# Side-chain replacements in an antibody Fv modelled against arsenate reductase

Target, bacterial arsenate reductase: MTLYGLPTCSLCAAALKAFAAADIAVTFRDIRADPLTAEEWAPLIHEFGSTLIDRKSPAYRSLSAFLRESDTDAQLLANPVLMARPVITDGTRFTLGWDAPQQAAWGL

Starting Fv, numbered sequentially along its heavy (H:) and light (L:) chains: VH: EVQLAESGGGLVQPGGSLRLSCAASGFKFSRFPMHWVRQVTGNGLEWVSTISVEGGTQYSDSVKGRFTVSRENAKNALFLQINGLRAGDTAVYYCARDDGEDGHILDLWGRGTLVTVSS VL: DIQMTQSPSSLSASLGDRVTITCRASQTISDDLNWYQQKPGKAPKLLIYGASHLFIGVPSRFSGSGSGTDFTLTISSLQPEDFATYYCQQNGRGYPLTFGQGTRLEIK

Predicted starting complex, target first:
């Protein structure tokens, strides 16, 4: 099970703390320090489409006009911090965010 | 394995120069703004310089005109050229990674390199 | 420039004690405040960002609170490895970045 996010993301930290308290093993993937390849982005983009982009983020407001009009894969390859966080998957199940439904999906 | 390692410190006479280096490993260095922060023995931390991901630079007033920060992303390396050294520049110099989105959060620091300016 | 003032400059405490350290900004910084721990001969380590968010891997006995100009770092039950100097830093939307002068925590 992998959590994609940033170490300075409060929802990512909350999710990791919750999994640790429940003794659920999770691998943290820092998407800025250890960027995803196009092949790694593909299943996440397939699952979430354009909702994978956090359009309210400072990173999104800073995008050039060219990148803002680009497809989701081009945007994320250019700047992975655009990804809405956290994204959690065991390879079959995928969740985005850390509200009650996402917590319940992982038995929390 | 994710780490920063400073080098290039040493003993130097007033008015002298040194080139400090910071080697980054285990992360995508080019994605991060980087800082130099110094600490006089027994005293607090003082910000020295910043270099953005695009190469824009900022300096504290105490070093402006004497210090030059640079980066070589292909080599995962940060540099600080320190010229016109004074007694007040004697400190441990740290490099730090900035993981902030719209502010500055220094989430990874090296062990530091000592610069001593002789009297 | 935004000056950061810590209090006390040093304190002694016993293992298991609840410890509080304060930081005051010379002007409002909202919740843009980070806390660092530094052990003798070592580099600083990030503990808390955004006034109250625990950095990944930091023990839950550490907590932060406050906004505006007044901030607090709390250790709920002091452990031997918590002997260190603690620094606040305003999260600096501009320059210079500024740190508090430090609080040295010693074991009584």
């Amino acid at each position: 099970m992998t959590l994609y996010g940033l170490p300075t993301c409060s929802l990512c930290a909350a999710a990791l703390k919750a999994f640790a308290a429940a003794d659920i093993a999770v691998t943290f993937r820092d998407i800025r320090a250890d960027p995803l390849t196009a092949e790694e982005w593909a299943p996440l983009i397939h699952e979430f489409g354009s909702t994978l982009i956090d359009r309210k983020s400072p990173a999104y407001r800073s995008l050039s006009a060219f990148l803002r009009e680009s497809d989701t894969d081009a945007q994320l390859l250019a700047n992975p911090v655009l990804m809405a966080r956290p994204v959690i998957t065991d390879g079959t199940r995928f969740t985005l965010g850390w509200d009650a439904p996402q917590q319940a999906a992982w038995g929390l | 394995e994710v780490q920063l390692a400073e080098s290039g410190g040493g003993l130097v006479q007033p008015g002298g120069s040194l080139r400090l280096s910071c080697a980054a490993s285990g992360f995508k260095f080019s994605r991060f703004p980087m800082h130099w922060v110094r600490q006089v023995t027994g005293n607090g931390l003082e910000w020295v310089s910043t270099i953005s991901v695009e190469g824009g630079t900022q300096y504290s007033d105490s070093v402006k005109g004497r210090f030059t920060v640079s980066r070589e992303n292909a080599k995962n390396a940060l540099f600080l050229q320190i010229n016109g050294l004074r007694a007040g520049d004697t400190a441990v110099y740290y490099c730090a990674r900035d993981d902030g989105e719209d502010g500055h959060i220094l989430d990874l620091w090296g062990r530091g390199t000592l610069v001593t300016v002789s009297s | 420039d935004i000056q950061m003032t810590q209090s006390p400059s040093s304190l002694s405490a016993s293992l298991g004690d609840r410890v509080t350290i304060t930081c005051r900004a010379s002007q409002t910084i909202s919740d843009d405040l980070n806390w660092y721990q530094q052990k003798p001969g070592k580099a600083p380590k990030l503990l808390i960002y955004g006034a109250s968010h625990l950095f990944i891997g930091v023990p839950s006995r550490f907590s932060g609170s406050g906004s505006g100009t007044d901030f607090t770092l709390t250790i709920s039950s002091l452990q031997p490895e918590d002997f260190a100097t603690y620094y606040c830093q305003q999260n600096g939307r501009g320059y210079p970045l500024t740190f508090g002068q430090g609080t040295r925590l010693e074991i009584k």

All structures and outcomes reflect a computer model's view of the interface, not laboratory measurement.

(1) The first variant combined H:p.Asp98Met and L:p.Tyr49Gly. H:Asp98 had grazed target Arg32, while framework residue L:Tyr49 lay against target Thr8 and hydrogen-bonded to the backbone of target Cys9 and Ser10. Predicted affinity fell sharply, and the starting design remained the current lead. No reliable pose emerged. Glycine can supply neither a ring nor a hydroxyl, although the methionine may also have contributed.

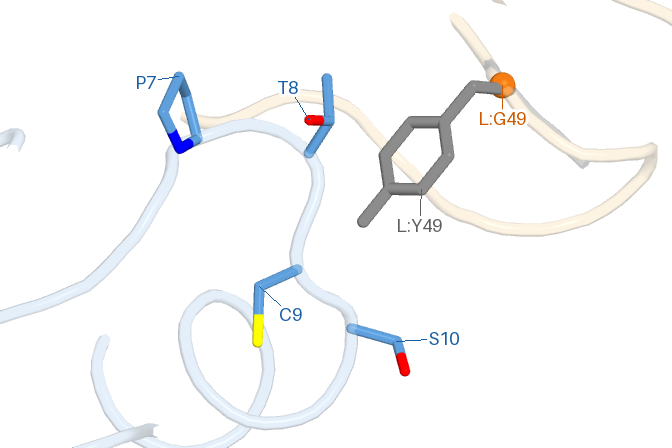
L:p.Tyr49Gly, overlaid on the earlier pose near target Pro7 to Ser10, with the old side chain gray, the new residue orange and the target blue. Here and below, any dashes link polar atoms that lie close in one sampled model; a bond that most other predictions lack is treated as absent in the text.

(2) L:p.Leu54Glu was paired with L:p.Tyr95Thr. L:Leu54, in CDR-L2, had brushed target Ala13; L:Tyr95, in CDR-L3, had no lasting target contact. The variant came out ahead in the prediction and became the current lead. L:Glu54 formed a salt bridge with Lys17 on a target helix, while L:Thr95 remained unengaged, making the charge pair the likelier explanation.

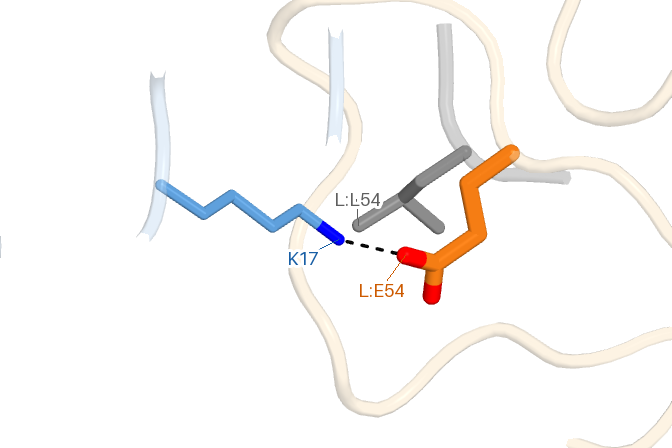
L:p.Leu54Glu beside target Lys17.

(3) H:p.Arg97Val and H:p.Asp99Gln altered CDR-H3. H:Arg97 had skimmed target Ala33. H:Asp99 had packed and hydrogen-bonded against target Thr8 and formed a salt bridge with target Arg32, despite the like charge of nearby target Asp30. The pair was computed to be strongly unfavorable. The Fv could not be placed with confidence; either lost charge might have mattered, at the interface or in shaping the loop.

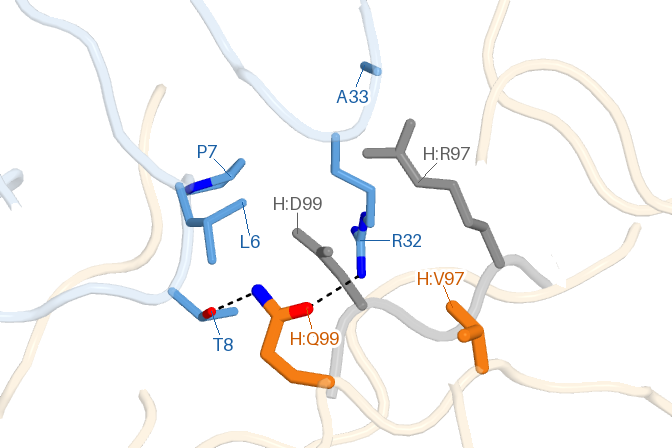
H:p.Asp99Gln and H:p.Arg97Val near target Thr8, Arg32 and Ala33.

(4) Next came H:p.Gly100Glu with L:p.Tyr49Lys. The backbone of H:Gly100 had hydrogen-bonded to target Arg32, and L:Tyr49 to the target backbone from Thr8 to Ser10. This variant scored far below the current lead. Its pose was uncertain. Flexible lysine may have been a poor substitute for the rigid phenol, or CDR-H3 may have needed glycine's conformational freedom.

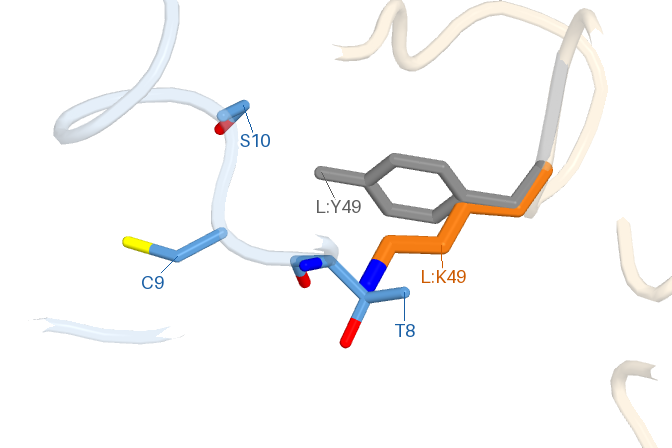
L:p.Tyr49Lys, overlaid on the earlier pose beside target Thr8, Cys9 and Ser10.

(5) H:p.Phe32Leu replaced a CDR-H1 ring that rested on target Arg32 and Ala33. Alone, it was predicted to be severely damaging. No dependable pose remained, suggesting that hydrophobicity was insufficient and that this target loop suited a broad, flat side chain.

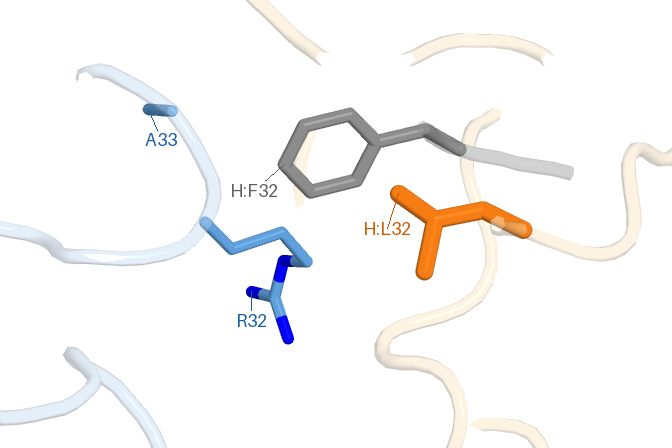
H:p.Phe32Leu beside target Arg32 and Ala33.

(6) H:p.Glu101Leu accompanied H:p.Asp102Asn in CDR-H3. H:Glu101 had formed a salt bridge with target Arg85; H:Asp102 had no persistent contact in the current lead. Predicted affinity fell. H:Leu101 packed against target Arg32 and Val81, and H:Asn102 grazed target Thr8. H:Asp99 rearranged its hydrogen bonding to target Thr8 and lost its salt bridge with target Arg32. The new packing apparently failed to repay the lost charge pairing.

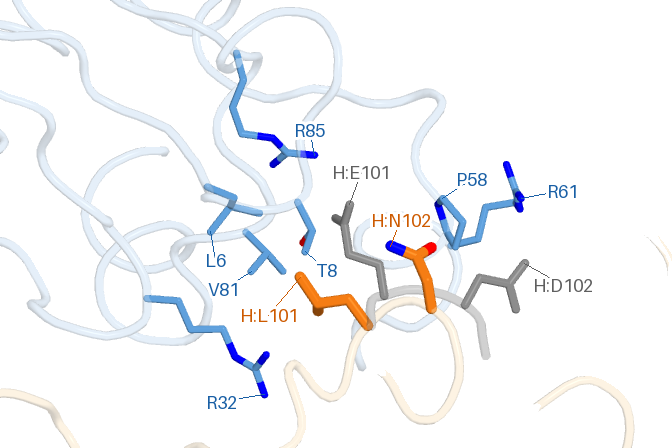
H:p.Glu101Leu and H:p.Asp102Asn near target Thr8, Arg32, Val81 and Arg85.

(7) H:p.Asp102Val changed the same unengaged aspartate, while L:p.Phe55Met removed a CDR-L2 ring lying on target Pro7 and Thr8. The variant finished far behind in the prediction, without a credible pose. Aromatic rings pack well on proline, so the methionine was a plausible cause, though valine could have disturbed CDR-H3.

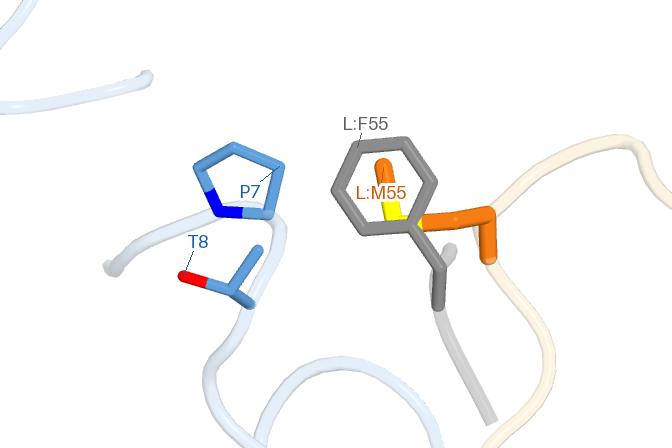
L:p.Phe55Met beside target Pro7 and Thr8.

(8) H:p.Phe32Arg and L:p.Phe55Ile exchanged the rings covering target Arg32 and Ala33, and target Pro7 and Thr8, respectively. The combination was computed to be highly unfavorable. No convincing complex formed. Both flat surfaces were gone, and the new arginine may have been repelled by target Arg32.

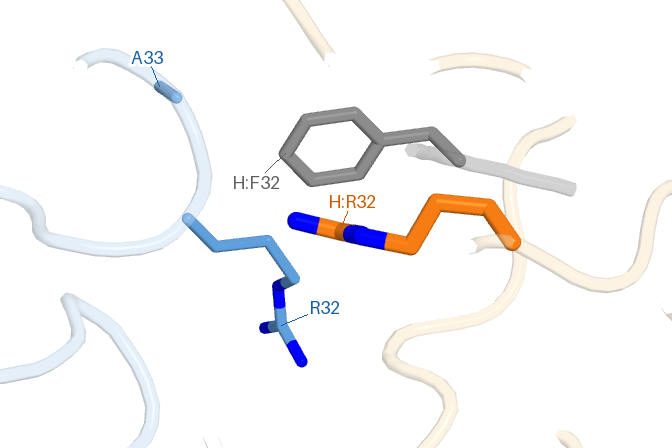
H:p.Phe32Arg beside target Arg32 and Ala33.

(9) This variant carried H:p.Phe27Leu and H:p.Asp99Trp. H:Phe27, in CDR-H1, had leaned on target Ala33, and H:Asp99 had engaged target Thr8 and Arg32. Predicted affinity dropped steeply. With the pose unresolved, crowding by the bulky indole could not be distinguished from loss of the phenyl ring.

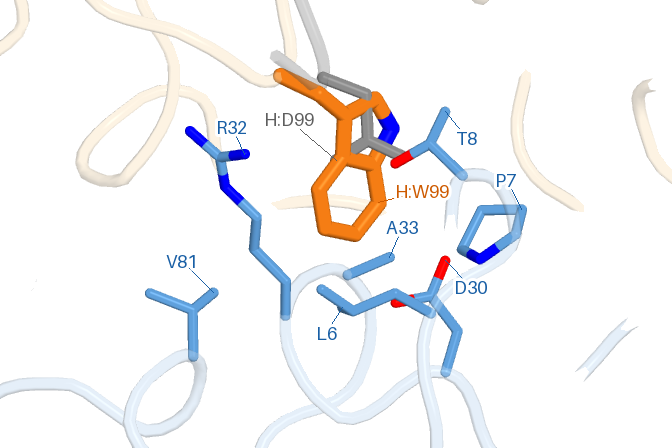
H:p.Asp99Trp, overlaid on the earlier pose near target Thr8, Asp30 and Arg32.

(10) H:p.Arg97Tyr was combined with H:p.Glu101Asp. The original residues had, respectively, lightly touched target Ala33 and paired with target Arg85. The variant scored well below the current lead and had no trustworthy pose. The shorter acid might have fallen short of target Arg85, but H:Arg97 could equally have been a structural support for CDR-H3.

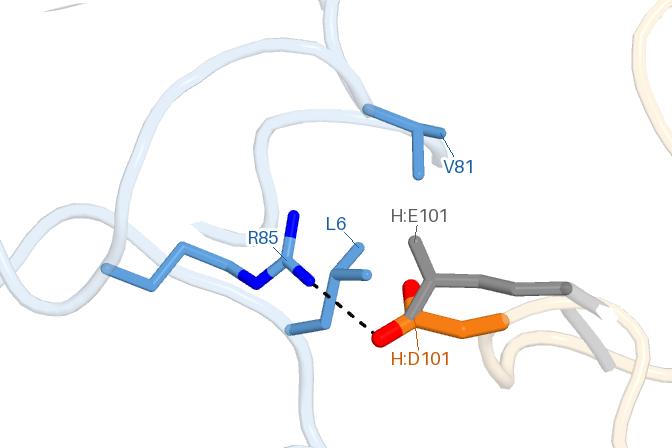
H:p.Glu101Asp near target Leu6, Val81 and Arg85.

(11) H:p.Pro33Gly removed a CDR-H1 proline in marginal contact with target Arg32. It was predicted to be tolerated, with little change, and was not retained. Glycine made no steady contact, while H:Asp99 gained a hydrogen bond to target Thr8. The proline seemed to contribute little.

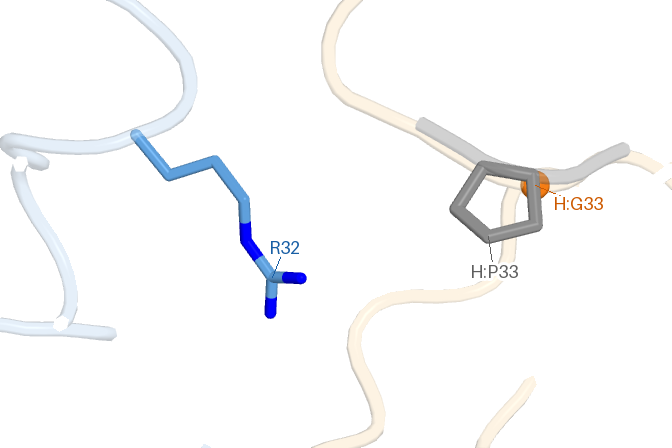
H:p.Pro33Gly near target Arg32.

(12) H:p.Arg31Lys was tested with H:p.Asp98Asn. H:Arg31, in CDR-H1, had hydrogen-bonded through its backbone to target Arg32, donated a hydrogen bond to the backbone of target Ala78, and packed on target Pro80. H:Asp98 had just reached target Arg32. Predicted affinity was essentially unchanged, and the current lead stood. H:Lys31 kept only the bond to target Ala78, and H:Asn98 preserved the light touch. Both conservative replacements apparently retained enough of the original chemistry.

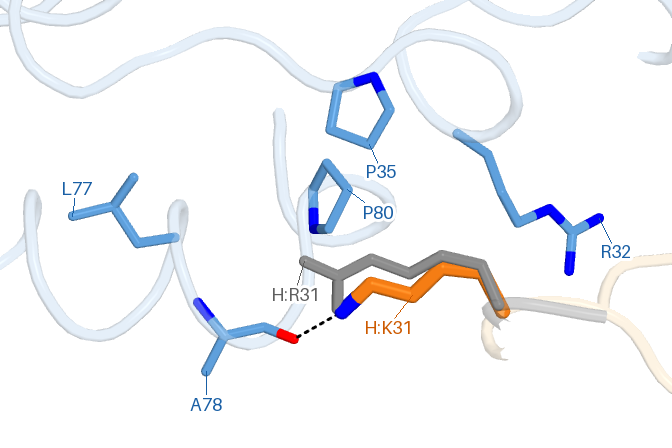
H:p.Arg31Lys near target Arg32, Ala78 and Pro80.

(13) L:p.Glu54Lys reversed the charge that had paired with target Lys17. It came out behind in the prediction. L:Lys54 merely brushed target Ala13, as the original leucine had. This isolated replacement supported the inference that the salt bridge had driven the gain in variant 2.

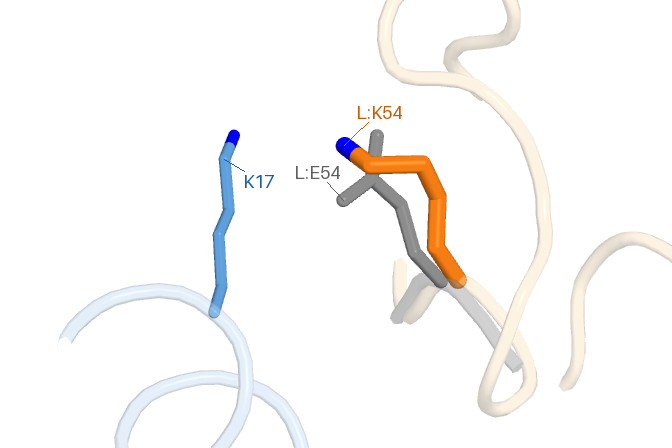
L:p.Glu54Lys near target Lys17.

(14) H:p.Phe32Tyr and L:p.Ile56Trp enlarged the side chain on target Arg32 and Ala33 and the CDR-L2 side chain on target Pro7, Leu16 and Phe28. Together they were predicted to be very damaging. Both kept their packing partners, and H:Tyr32 added a hydrogen bond to the backbone of target Ala33, but L:Tyr49 lost its bond to target Ser10. Extra bulk may have shifted the fit, though the contacts hardly explained so large a decline.

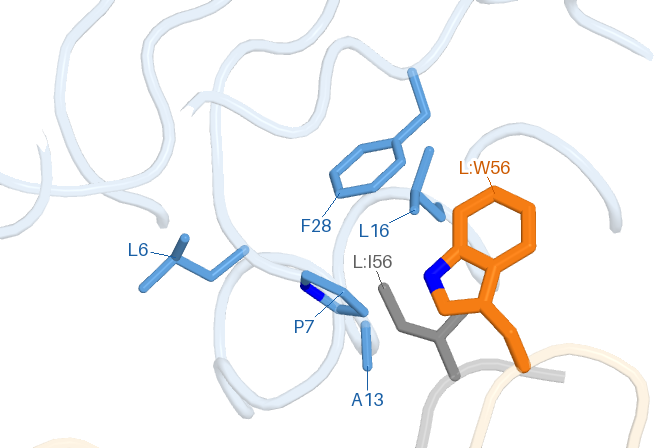
L:p.Ile56Trp near target Pro7, Leu16 and Phe28.

(15) H:p.Phe32Ile put a branched side chain in place of the ring on target Arg32 and Ala33. Predicted affinity fell drastically. As with leucine, no reliable pose was found, strengthening the case that the ring's shape mattered.

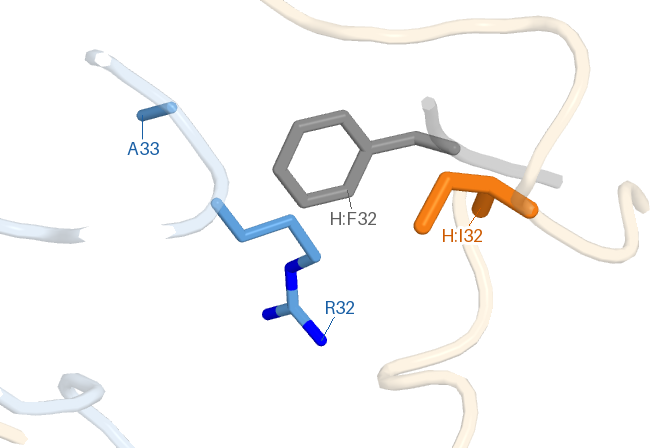
H:p.Phe32Ile beside target Arg32 and Ala33.

(16) L:p.Gly92Tyr added a ring at a CDR-L3 position without stable target contact. The variant scored about level with the current lead and was not adopted. The tyrosine also failed to engage, presumably being too far from the target.

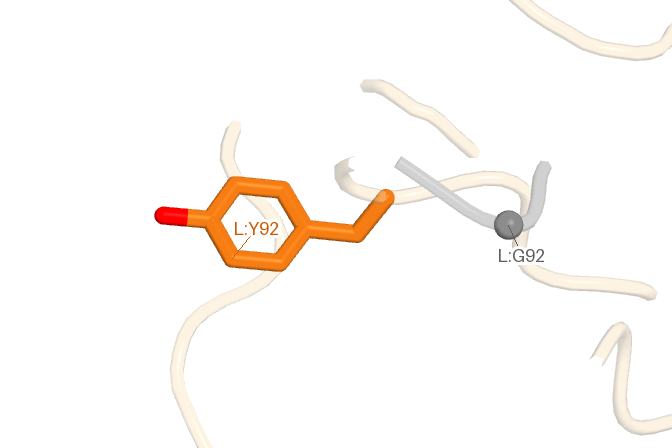
L:p.Gly92Tyr, with the old binder overlaid on the new pose and no target residue close enough to draw.

(17) H:p.His104Ile, in CDR-H3, was joined by L:p.Arg93Lys, in CDR-L3. Neither original residue had steadily touched the target. The pair was predicted to be advantageous and entered the current lead. Neither new residue made steady contact either, so the contacts did not explain the gain, and neither replacement could be credited alone.

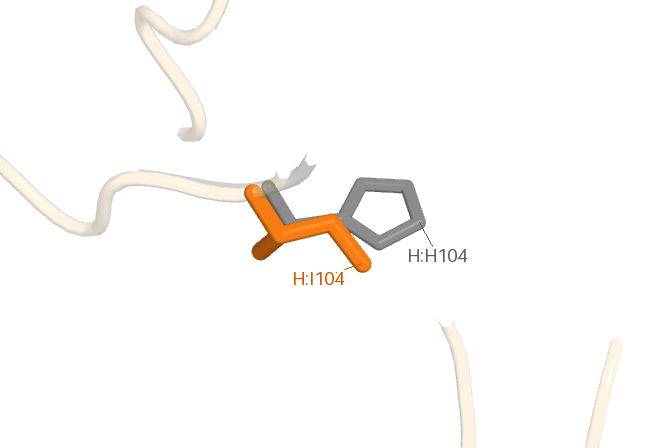
H:p.His104Ile, with no target residue close enough to draw.

(18) H:p.Asp107Ala removed a CDR-H3 carboxylate that had grazed target Pro7. It was computed to be favorable and was carried forward. H:Ala107 made no lasting contact. H:Asp99 gave up its contacts with target Thr8 and its salt bridge with target Arg32, gaining a backbone hydrogen bond to that arginine. The loop may have settled more comfortably, although these changes did not clearly explain the benefit. They did suggest that this salt bridge was dispensable.

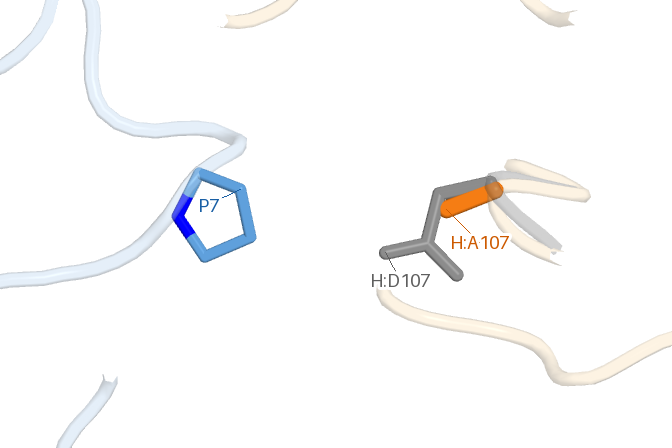
H:p.Asp107Ala near target Pro7.

Variant 18 was the best design overall, scoring far above the start with a confidently predicted interface. It carried H:p.His104Ile, H:p.Asp107Ala, L:p.Leu54Glu, L:p.Arg93Lys and L:p.Tyr95Thr.

Final sequence: VH: EVQLAESGGGLVQPGGSLRLSCAASGFKFSRFPMHWVRQVTGNGLEWVSTISVEGGTQYSDSVKGRFTVSRENAKNALFLQINGLRAGDTAVYYCARDDGEDGIILALWGRGTLVTVSS VL: DIQMTQSPSSLSASLGDRVTITCRASQTISDDLNWYQQKPGKAPKLLIYGASHEFIGVPSRFSGSGSGTDFTLTISSLQPEDFATYYCQQNGKGTPLTFGQGTRLEIK

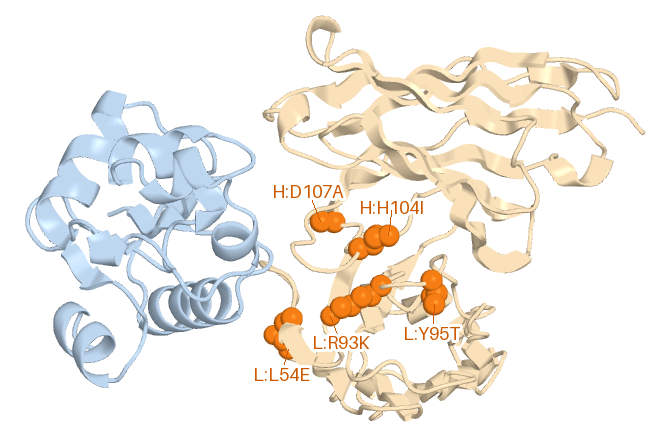
The final complex, with the target pale blue, the binder pale orange and side chains differing from the start as orange spheres.

The predictions favored a binder that gripped two target loops. At target Arg32 and Ala33, they favored phenylalanine at H:32, flanked by H:Phe27, the backbone of H:Lys28 and a basic residue at H:31 reaching target Ala78. From target Pro7 to Ser10, they favored keeping L:Tyr49 for backbone hydrogen bonds and L:Phe55 and L:Ile56 for packing, although these were changed only in pairs. L:His53 and H:Ile105 also packed there but went untested.

Glutamates at L:54 and H:101 suited target Lys17 and Arg85 in the models, while alanine was preferred to aspartate at H:107. The changes to avoid, as computed, were aliphatic residues at H:32 and a positive charge at L:54. Paired replacements also counseled against disturbing H:Arg97, H:Asp99 or H:Gly100, or enlarging H:32 and L:56 together.